Substitutions in a nanobody against a Streptomyces YncE family protein

The target was a YncE family protein from Streptomyces, possibly a single domain of it: MTPDGRRLYVTDQLGTVSVVDTATGKVTGGPIPVGWHPKDVAVSPDGRRAYVTGEGSDSLSVIDTSTNKVTDTIYVHQPTRIALTPDGRHAWITQFWGGLVWVIDF

The starting nanobody, numbered sequentially rather than by an antibody scheme, was: QVQLVESGGGSAQPGGSLRLSCAVSGSDFIIEYAGWFRQAPGKQRELVARIIRRDNSINYADSVKGRFTISRDNGWNTVYLQSNSLKPEDSAVYYCNVIALLPSLPLVRNYWGQGTQVTVSS

Modelled complex:
């Protein structure tokens, strides 16, 4: 969810993200193609980026929230959950199996 | 910790070549990924080329396919980008990026170099 609470970025298992207006409940953006088998979405504290873990594609997709386009794809092996630091400069990402934590500096 | 130093940037004429190098140093790490990114003024940083240790896969941005080649030495101590048939659109700061497993922690973390400027005259 964006910091203003107005938009929600929602994954589906077909490899896309939809944008939902929280006031109306209607889809207002997407489908945004992302990595295969997306598992989690985090929105940056400033609301300018959304990050999507693609477990099946070994990817972290970076979405520009002003355009709803993927602008960067970062390699992360089998990512599942993502949490951003409060300043939005780092991501901590868990893996499916393996038990390692990945720390990504943007 | 891991340190990255890029070199080989500079000026080129259209159609020219530059070979970028990224020296990887430090102790107690295993490189899982090496890549080159670039950022032109006013543009977002974009992937140029990458190589993944796990499956030896190599990928290029469409804009550089057939012109640029990523490679590395056997020990992953140096990563290269051979940049041929250069165009003015290739002008940017080029950054080395590696992802390393740090066995003693343990965790996996990425590292960025400081960047090297490539300028192709128009």
């Amino acid at each position: 969810m964006t910091p203003d609470g107005r938009r929600l970025y929602v994954t589906d298992q077909l490899g896309t993200v939809s944008v939902v207006d929280t006031a109306t409940g209607k889809v207002t953006g997407g489908p945004i193609p992302v990595g295969w088998h997306p598992k989690d979405v985090a929105v940056s504290p400033d609301g300018r980026r959304a990050y999507v873990t693609g477990e099946g594609s070994d990817s972290l997709s970076v979405i520009d929230t002003s355009t709803n386009k993927v602008t960067d794809t970062i390699y992360v092996h089998q990512p599942t959950r993502i949490a951003l630091t409060p300043d939005g400069r780092h991501a901590w990402i868990t893996q499916f199996w393996g038990g390692l934590v990945w720390v990504i500096d943007f | 910790q891991v340190q990255l130093v890029e070199s080989g940037g500079g000026s080129a004429q259209p159609g020219g070549s530059l070979r970028l190098s990224c020296a990887v140093s430090g102790s107690d790490f295993i490189i899982e990924y090496a890549g080159w990114f670039r950022q032109a003024p006013g543009k977002q940083r974009e992937l140029v080329a990458r190589i993944i240790r796990r499956d030896n896969s190599i990928n290029y941005a469409d804009s550089v396919k057939g012109r640029f080649t990523i490679s590395r030495d056997n020990g992953w101590n140096t990563v290269y980008l051979q940049s041929n048939s250069l165009k003015p659109e290739d002008s940017a700061v080029y950054y080395c990026n590696v992802i390393a497993l740090l066995p003693s922690l343990p965790l996996v973390r990425n590292y960025w170099g400081q960047g090297t400027q490539v300028t192709v005259s128009s």

All structures and binding effects here are model predictions, and experiments might show otherwise.

1. With R54E, P106R and N110E, predicted binding suffered severely. No reliable complex emerged. In the starting binder, R54 in CDR2 lay against target H77, while in CDR3, P106 touched target L100 and N110 hydrogen-bonded to the backbone of target V103 and D105. A glutamate near acidic D105 may have been repelled.

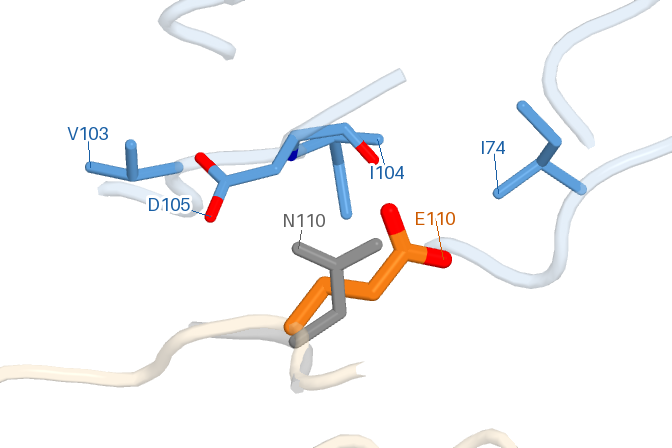
N110E near target V103, I104 and D105, overlaid on the earlier pose, with the old side chain gray, the new one orange and target residues blue. Throughout, dashed lines are the polar contacts of just the one model drawn; the text counts only contacts that most of the models share.

2. The model suggested that P106R, L107I and N110R hindered recognition of the target. Binder R106 gained a backbone hydrogen bond to target V101, and binder R54 a hydrogen bond to H77, but I107 only grazed the target. R110 reached target I74 while losing the backbone pairing with V103, which may have offset those gains.

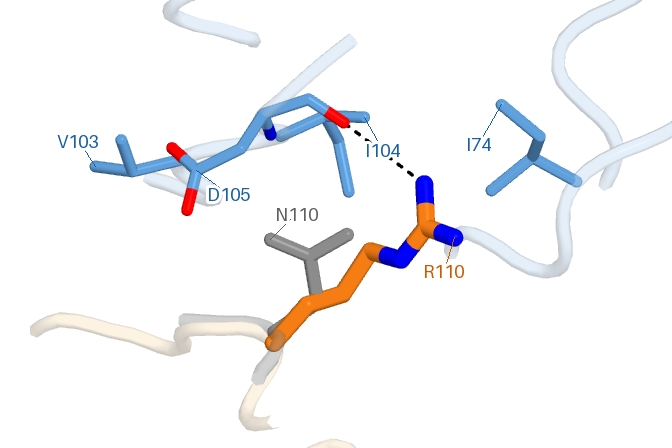
N110R beside target I74, V103, I104 and D105.

3. Applied to the starting binder, R54G, V108N and R109L were predicted to be highly detrimental. The model could not place this candidate with confidence. Binder V108 had paired its backbone with target V101 and V103, as a neighbouring strand would, while resting on L100 and W102. Asparagine probably suited that greasy site poorly, and the other substitutions removed side chains that had met target H77 and D105.

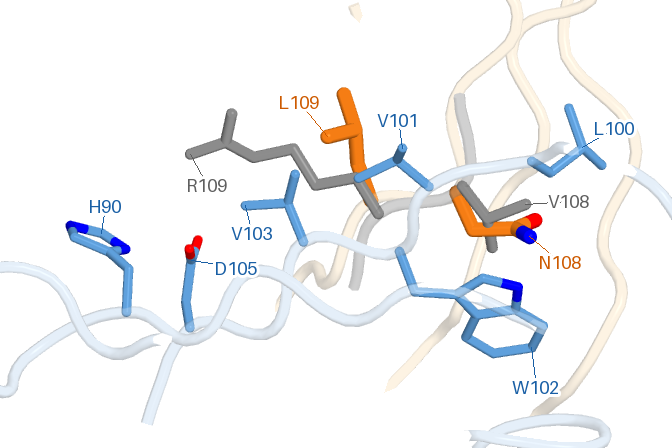
V108N and R109L near target L100, W102, V103 and D105, overlaid on the earlier pose.

4. With R54V, L107S and V108E, the modelled association deteriorated sharply. Again there was no dependable pose. Binder L107 had only brushed the target, so I suspected the charge placed against target L100 and W102, though it was not tested alone.

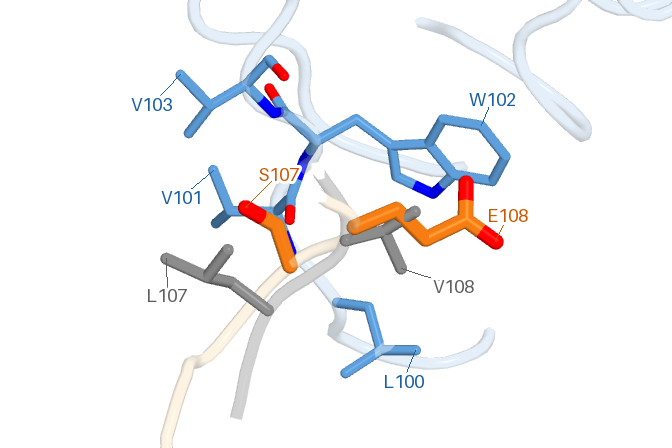
V108E and L107S near target L100 to V103, overlaid on the earlier pose.

5. As for R54Y, I99F and N110R, predicted binding improved. Binder F99 in CDR3 kept the contacts with target Y75 and W102 and extended to I104, plausibly filling that hydrophobic patch better. Y54 still lay against target H77, whereas R110 retained only the hydrogen bond to the D105 backbone. Binder L107 settled onto target W92 and V101 as P106 left L100. This candidate became the incumbent, with credit shared among its substitutions.

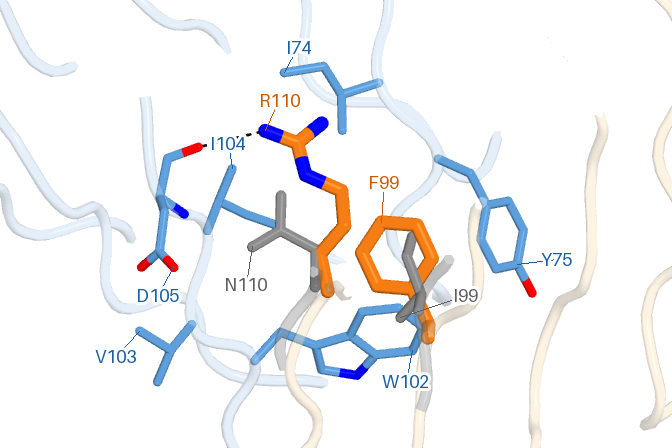
N110R and I99F with target Y75, W102, I104 and D105.

6. The model suggested that Y54L, F99Y and L101I weakened recognition. Binder Y99 kept the packing and added a hydrogen bond to the backbone of target Y75. L54 still met target H77, and binder I101, like the leucine, only skimmed target L100. These contacts did not explain the decline.

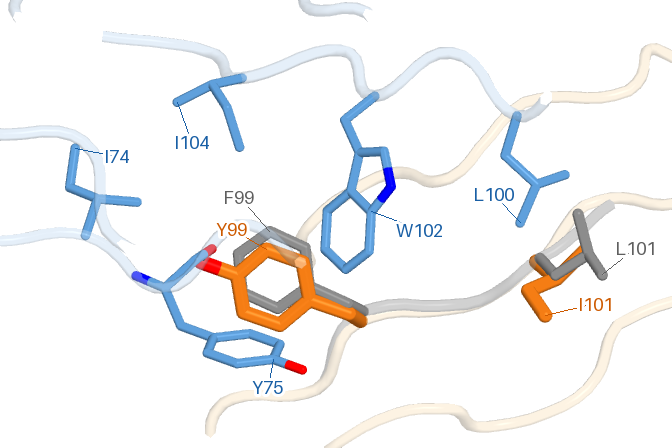
F99Y and L101I with target Y75, L100, W102 and I104.

7. Applied to the incumbent, Y54F was predicted to be about neutral. Without the hydroxyl, the binder's ring lost steady contact with target H77, suggesting that this contact contributed little. The incumbent kept its tyrosine.

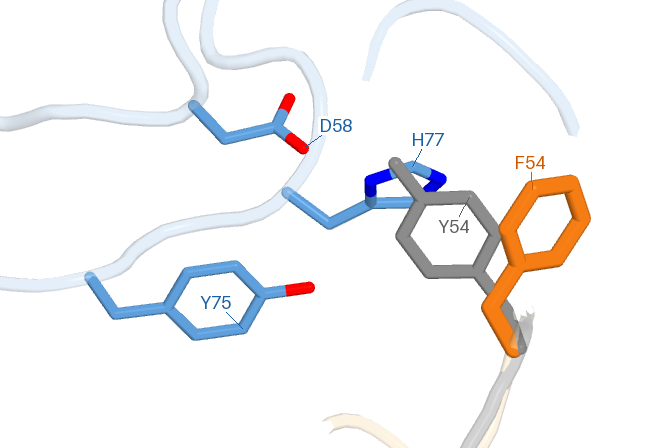
Y54F near target D58, Y75 and H77.

8. With L107M, V108F and R109V, the modelled association fell away badly. No trustworthy pose remained. Phenylalanine may have been too bulky to sit on target W102 while the backbones stayed paired. The candidate also altered the binder's contact with target W92 and gave up R109's salt bridge to D105.

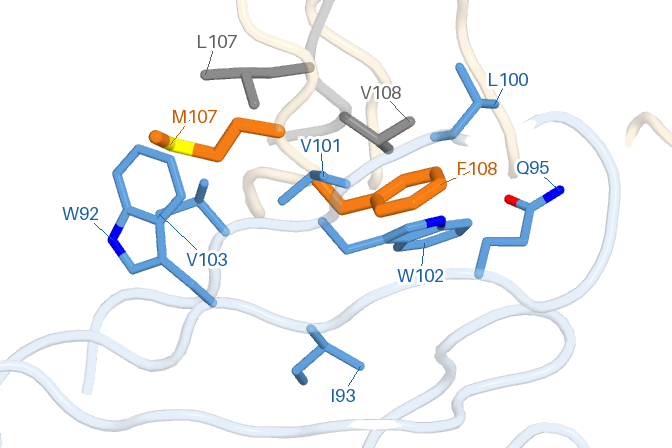
V108F and L107M near target W92 and L100 to V103, overlaid on the earlier pose.

9. In the case of F99L, V108I and R110V, predicted binding suffered heavily. The binder could not be placed reliably. Although isoleucine was a conservative replacement, the candidate also lost the ring spanning target Y75, W102 and I104 and put a short apolar side chain near D105, so the cause stayed open.

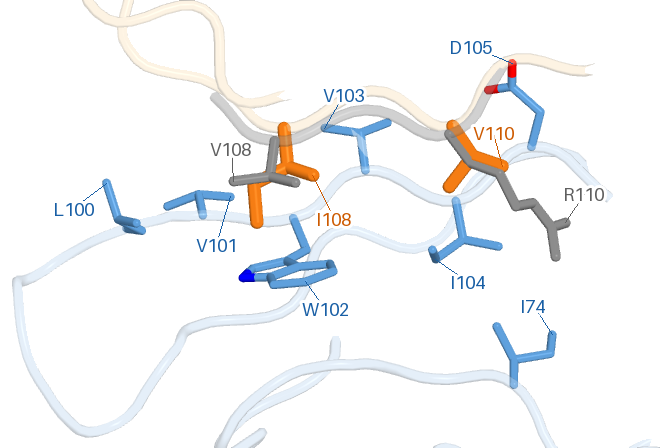
V108I and R110V near target W102, I104 and D105, overlaid on the earlier pose.

10. The model suggested that Y33F, L107D and R110T greatly hindered recognition. It found no convincing complex. Binder Y33 in CDR1 had rested on target Y75, which phenylalanine could plausibly still do. Aspartate seemed the likelier problem, bringing charge to where leucine had covered target W92, V101 and V103.

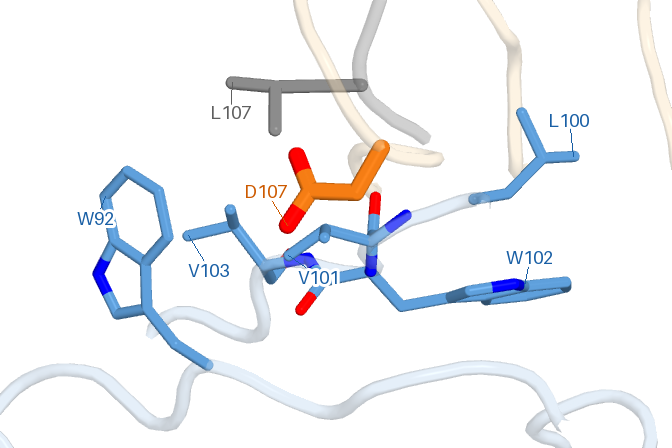
L107D near target W92, V101 and V103, overlaid on the earlier pose.

11. Applied to the incumbent, L102I, P106R and L107I were predicted to be beneficial. Binder R106 hydrogen-bonded to the backbone of target G98, lay against L100 and paired its backbone with V101. Unlike proline, arginine has an amide hydrogen to donate, which may have helped extend the pairing. Binder I107 covered target W92 and V103, while position 102 still made no steady contact. P106R and L107I had also appeared in the weaker candidate 2, so their value apparently depended on the surrounding sequence. This became the incumbent.

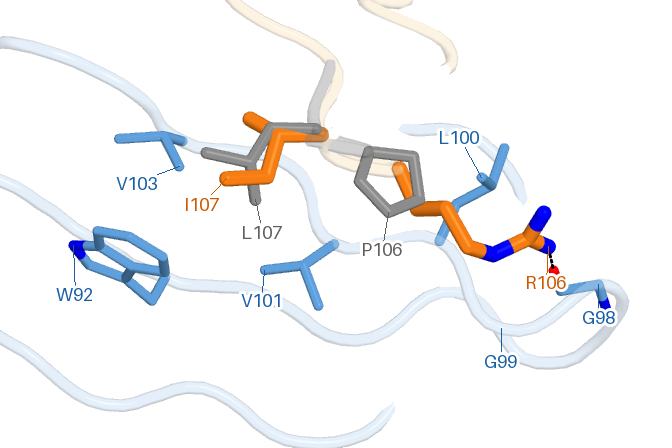
L107I and P106R with target W92, G98, L100, V101 and V103.

12. With R109Y alone, the modelled association improved. The tyrosine stayed on target V103, and binder R110 took over the salt bridge to D105. I inferred a better division of labour, with a ring covering the valine and the neighbouring arginine meeting the acid. The substitution was carried forward.

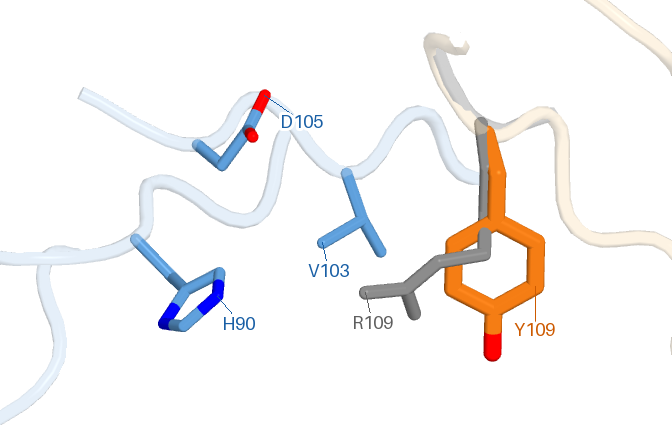
R109Y with target H90, V103 and D105.

13. As for Y54R, R106P and R110N, all reversions to starting residues, predicted binding suffered greatly. Binder P106 still touched target L100 but lost the hydrogen bonds to G98 and V101. N110 kept the bond to the D105 backbone and touched I104, but could not form the salt bridge. Since R54 still met target H77, the losses in CDR3 were the likelier explanation.

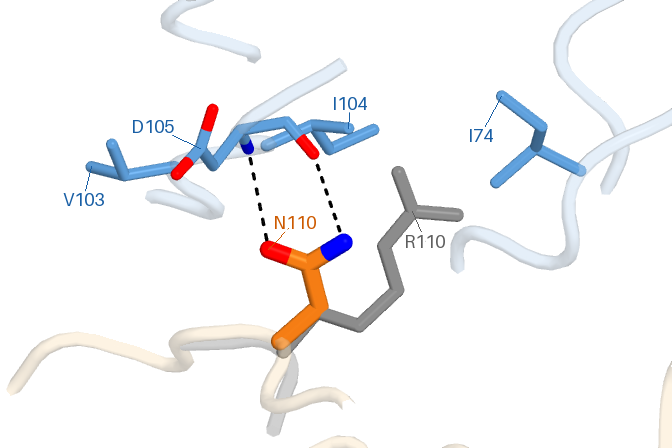
R110N beside target V103, I104 and D105.

14. The model suggested that Y33S, L101A and I107L impaired recognition. Binder S33 still touched target Y75, but A101 hardly reached target L100, from which R106 also withdrew. Binder L107 kept target W92 and traded V103 for V101. Binder E32, R50 and V108 picked up contacts, which apparently did not compensate for the smaller side chains.

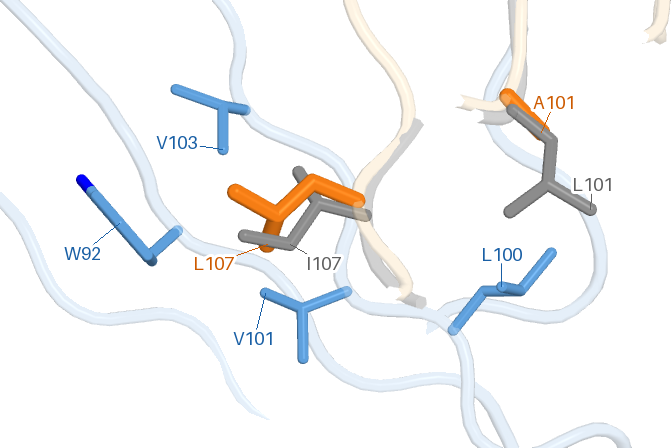
I107L and L101A with target W92, L100, V101 and V103.

15. Applied to the incumbent, F99W was predicted to be detrimental. The indole kept target W102 and I104 and reached V103, but left Y75. The larger ring presumably could not sit where phenylalanine had bridged the patch.

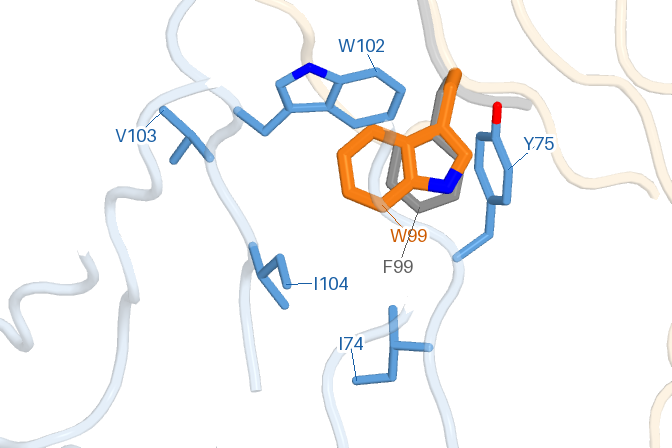
F99W with target Y75, W102, V103 and I104.

16. With Y33I, I52V and I107F, the modelled association deteriorated markedly. Binder I33 and, in CDR2, V52 still met target Y75, with I33 adding W102 and R50 also reaching Y75. Binder F107 added target V101 to W92 and V103. These broader contacts did not account for the loss.

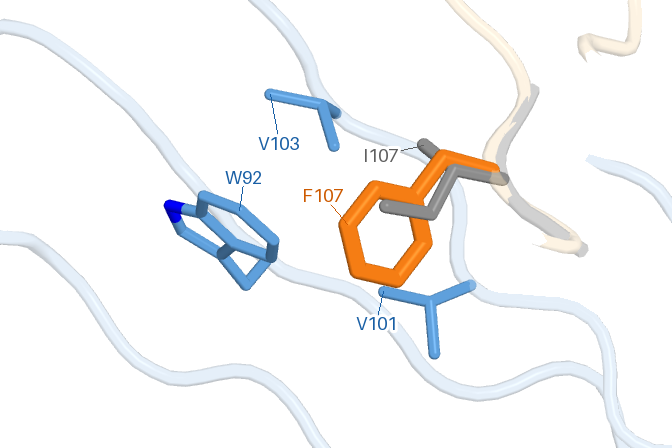
I107F against target W92, V101 and V103.

Candidate 12 was the best overall, with a confidently modelled interface and predicted binding far better than the start. It carried R54Y, I99F, L102I, P106R, L107I, R109Y and N110R: QVQLVESGGGSAQPGGSLRLSCAVSGSDFIIEYAGWFRQAPGKQRELVARIIRYDNSINYADSVKGRFTISRDNGWNTVYLQSNSLKPEDSAVYYCNVFALIPSLRIVYRYWGQGTQVTVSS

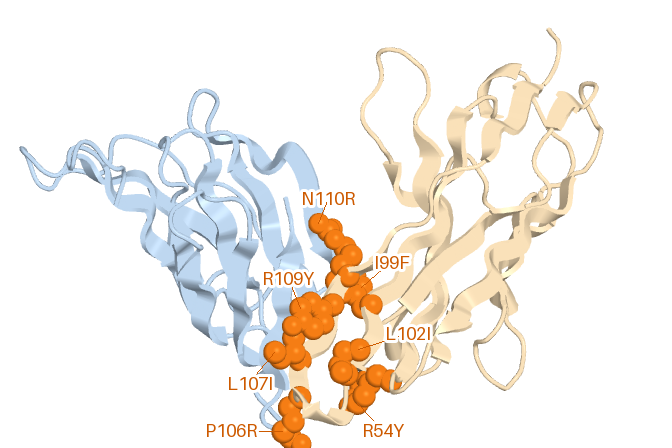
The final complex, with the target pale blue, the binder pale orange and side chains that differ from the start as orange spheres.

The predictions favored a CDR3 that paired its backbone with target V101 and V103, through binder R106 and V108, with hydrophobic side chains alongside. Phenylalanine at binder position 99 spanned target Y75, W102 and I104, isoleucine at 107 covered W92 and V103, and tyrosine at 109 lay on V103. Arginines secured the ends, with 106 reaching the backbone of target G98 and 110 engaging D105. The best design also kept binder Y33 and I52 on target Y75 and binder L101 on target L100, while position 54 accepted tyrosine or phenylalanine.

The predictions argued directly against tryptophan at binder position 99. Less certainly, because the substitutions came in groups, they disfavored acidic residues at 107, 108 or 110, a return to proline at 106, smaller side chains at 33, 52 or 101, and any tested replacement of V108.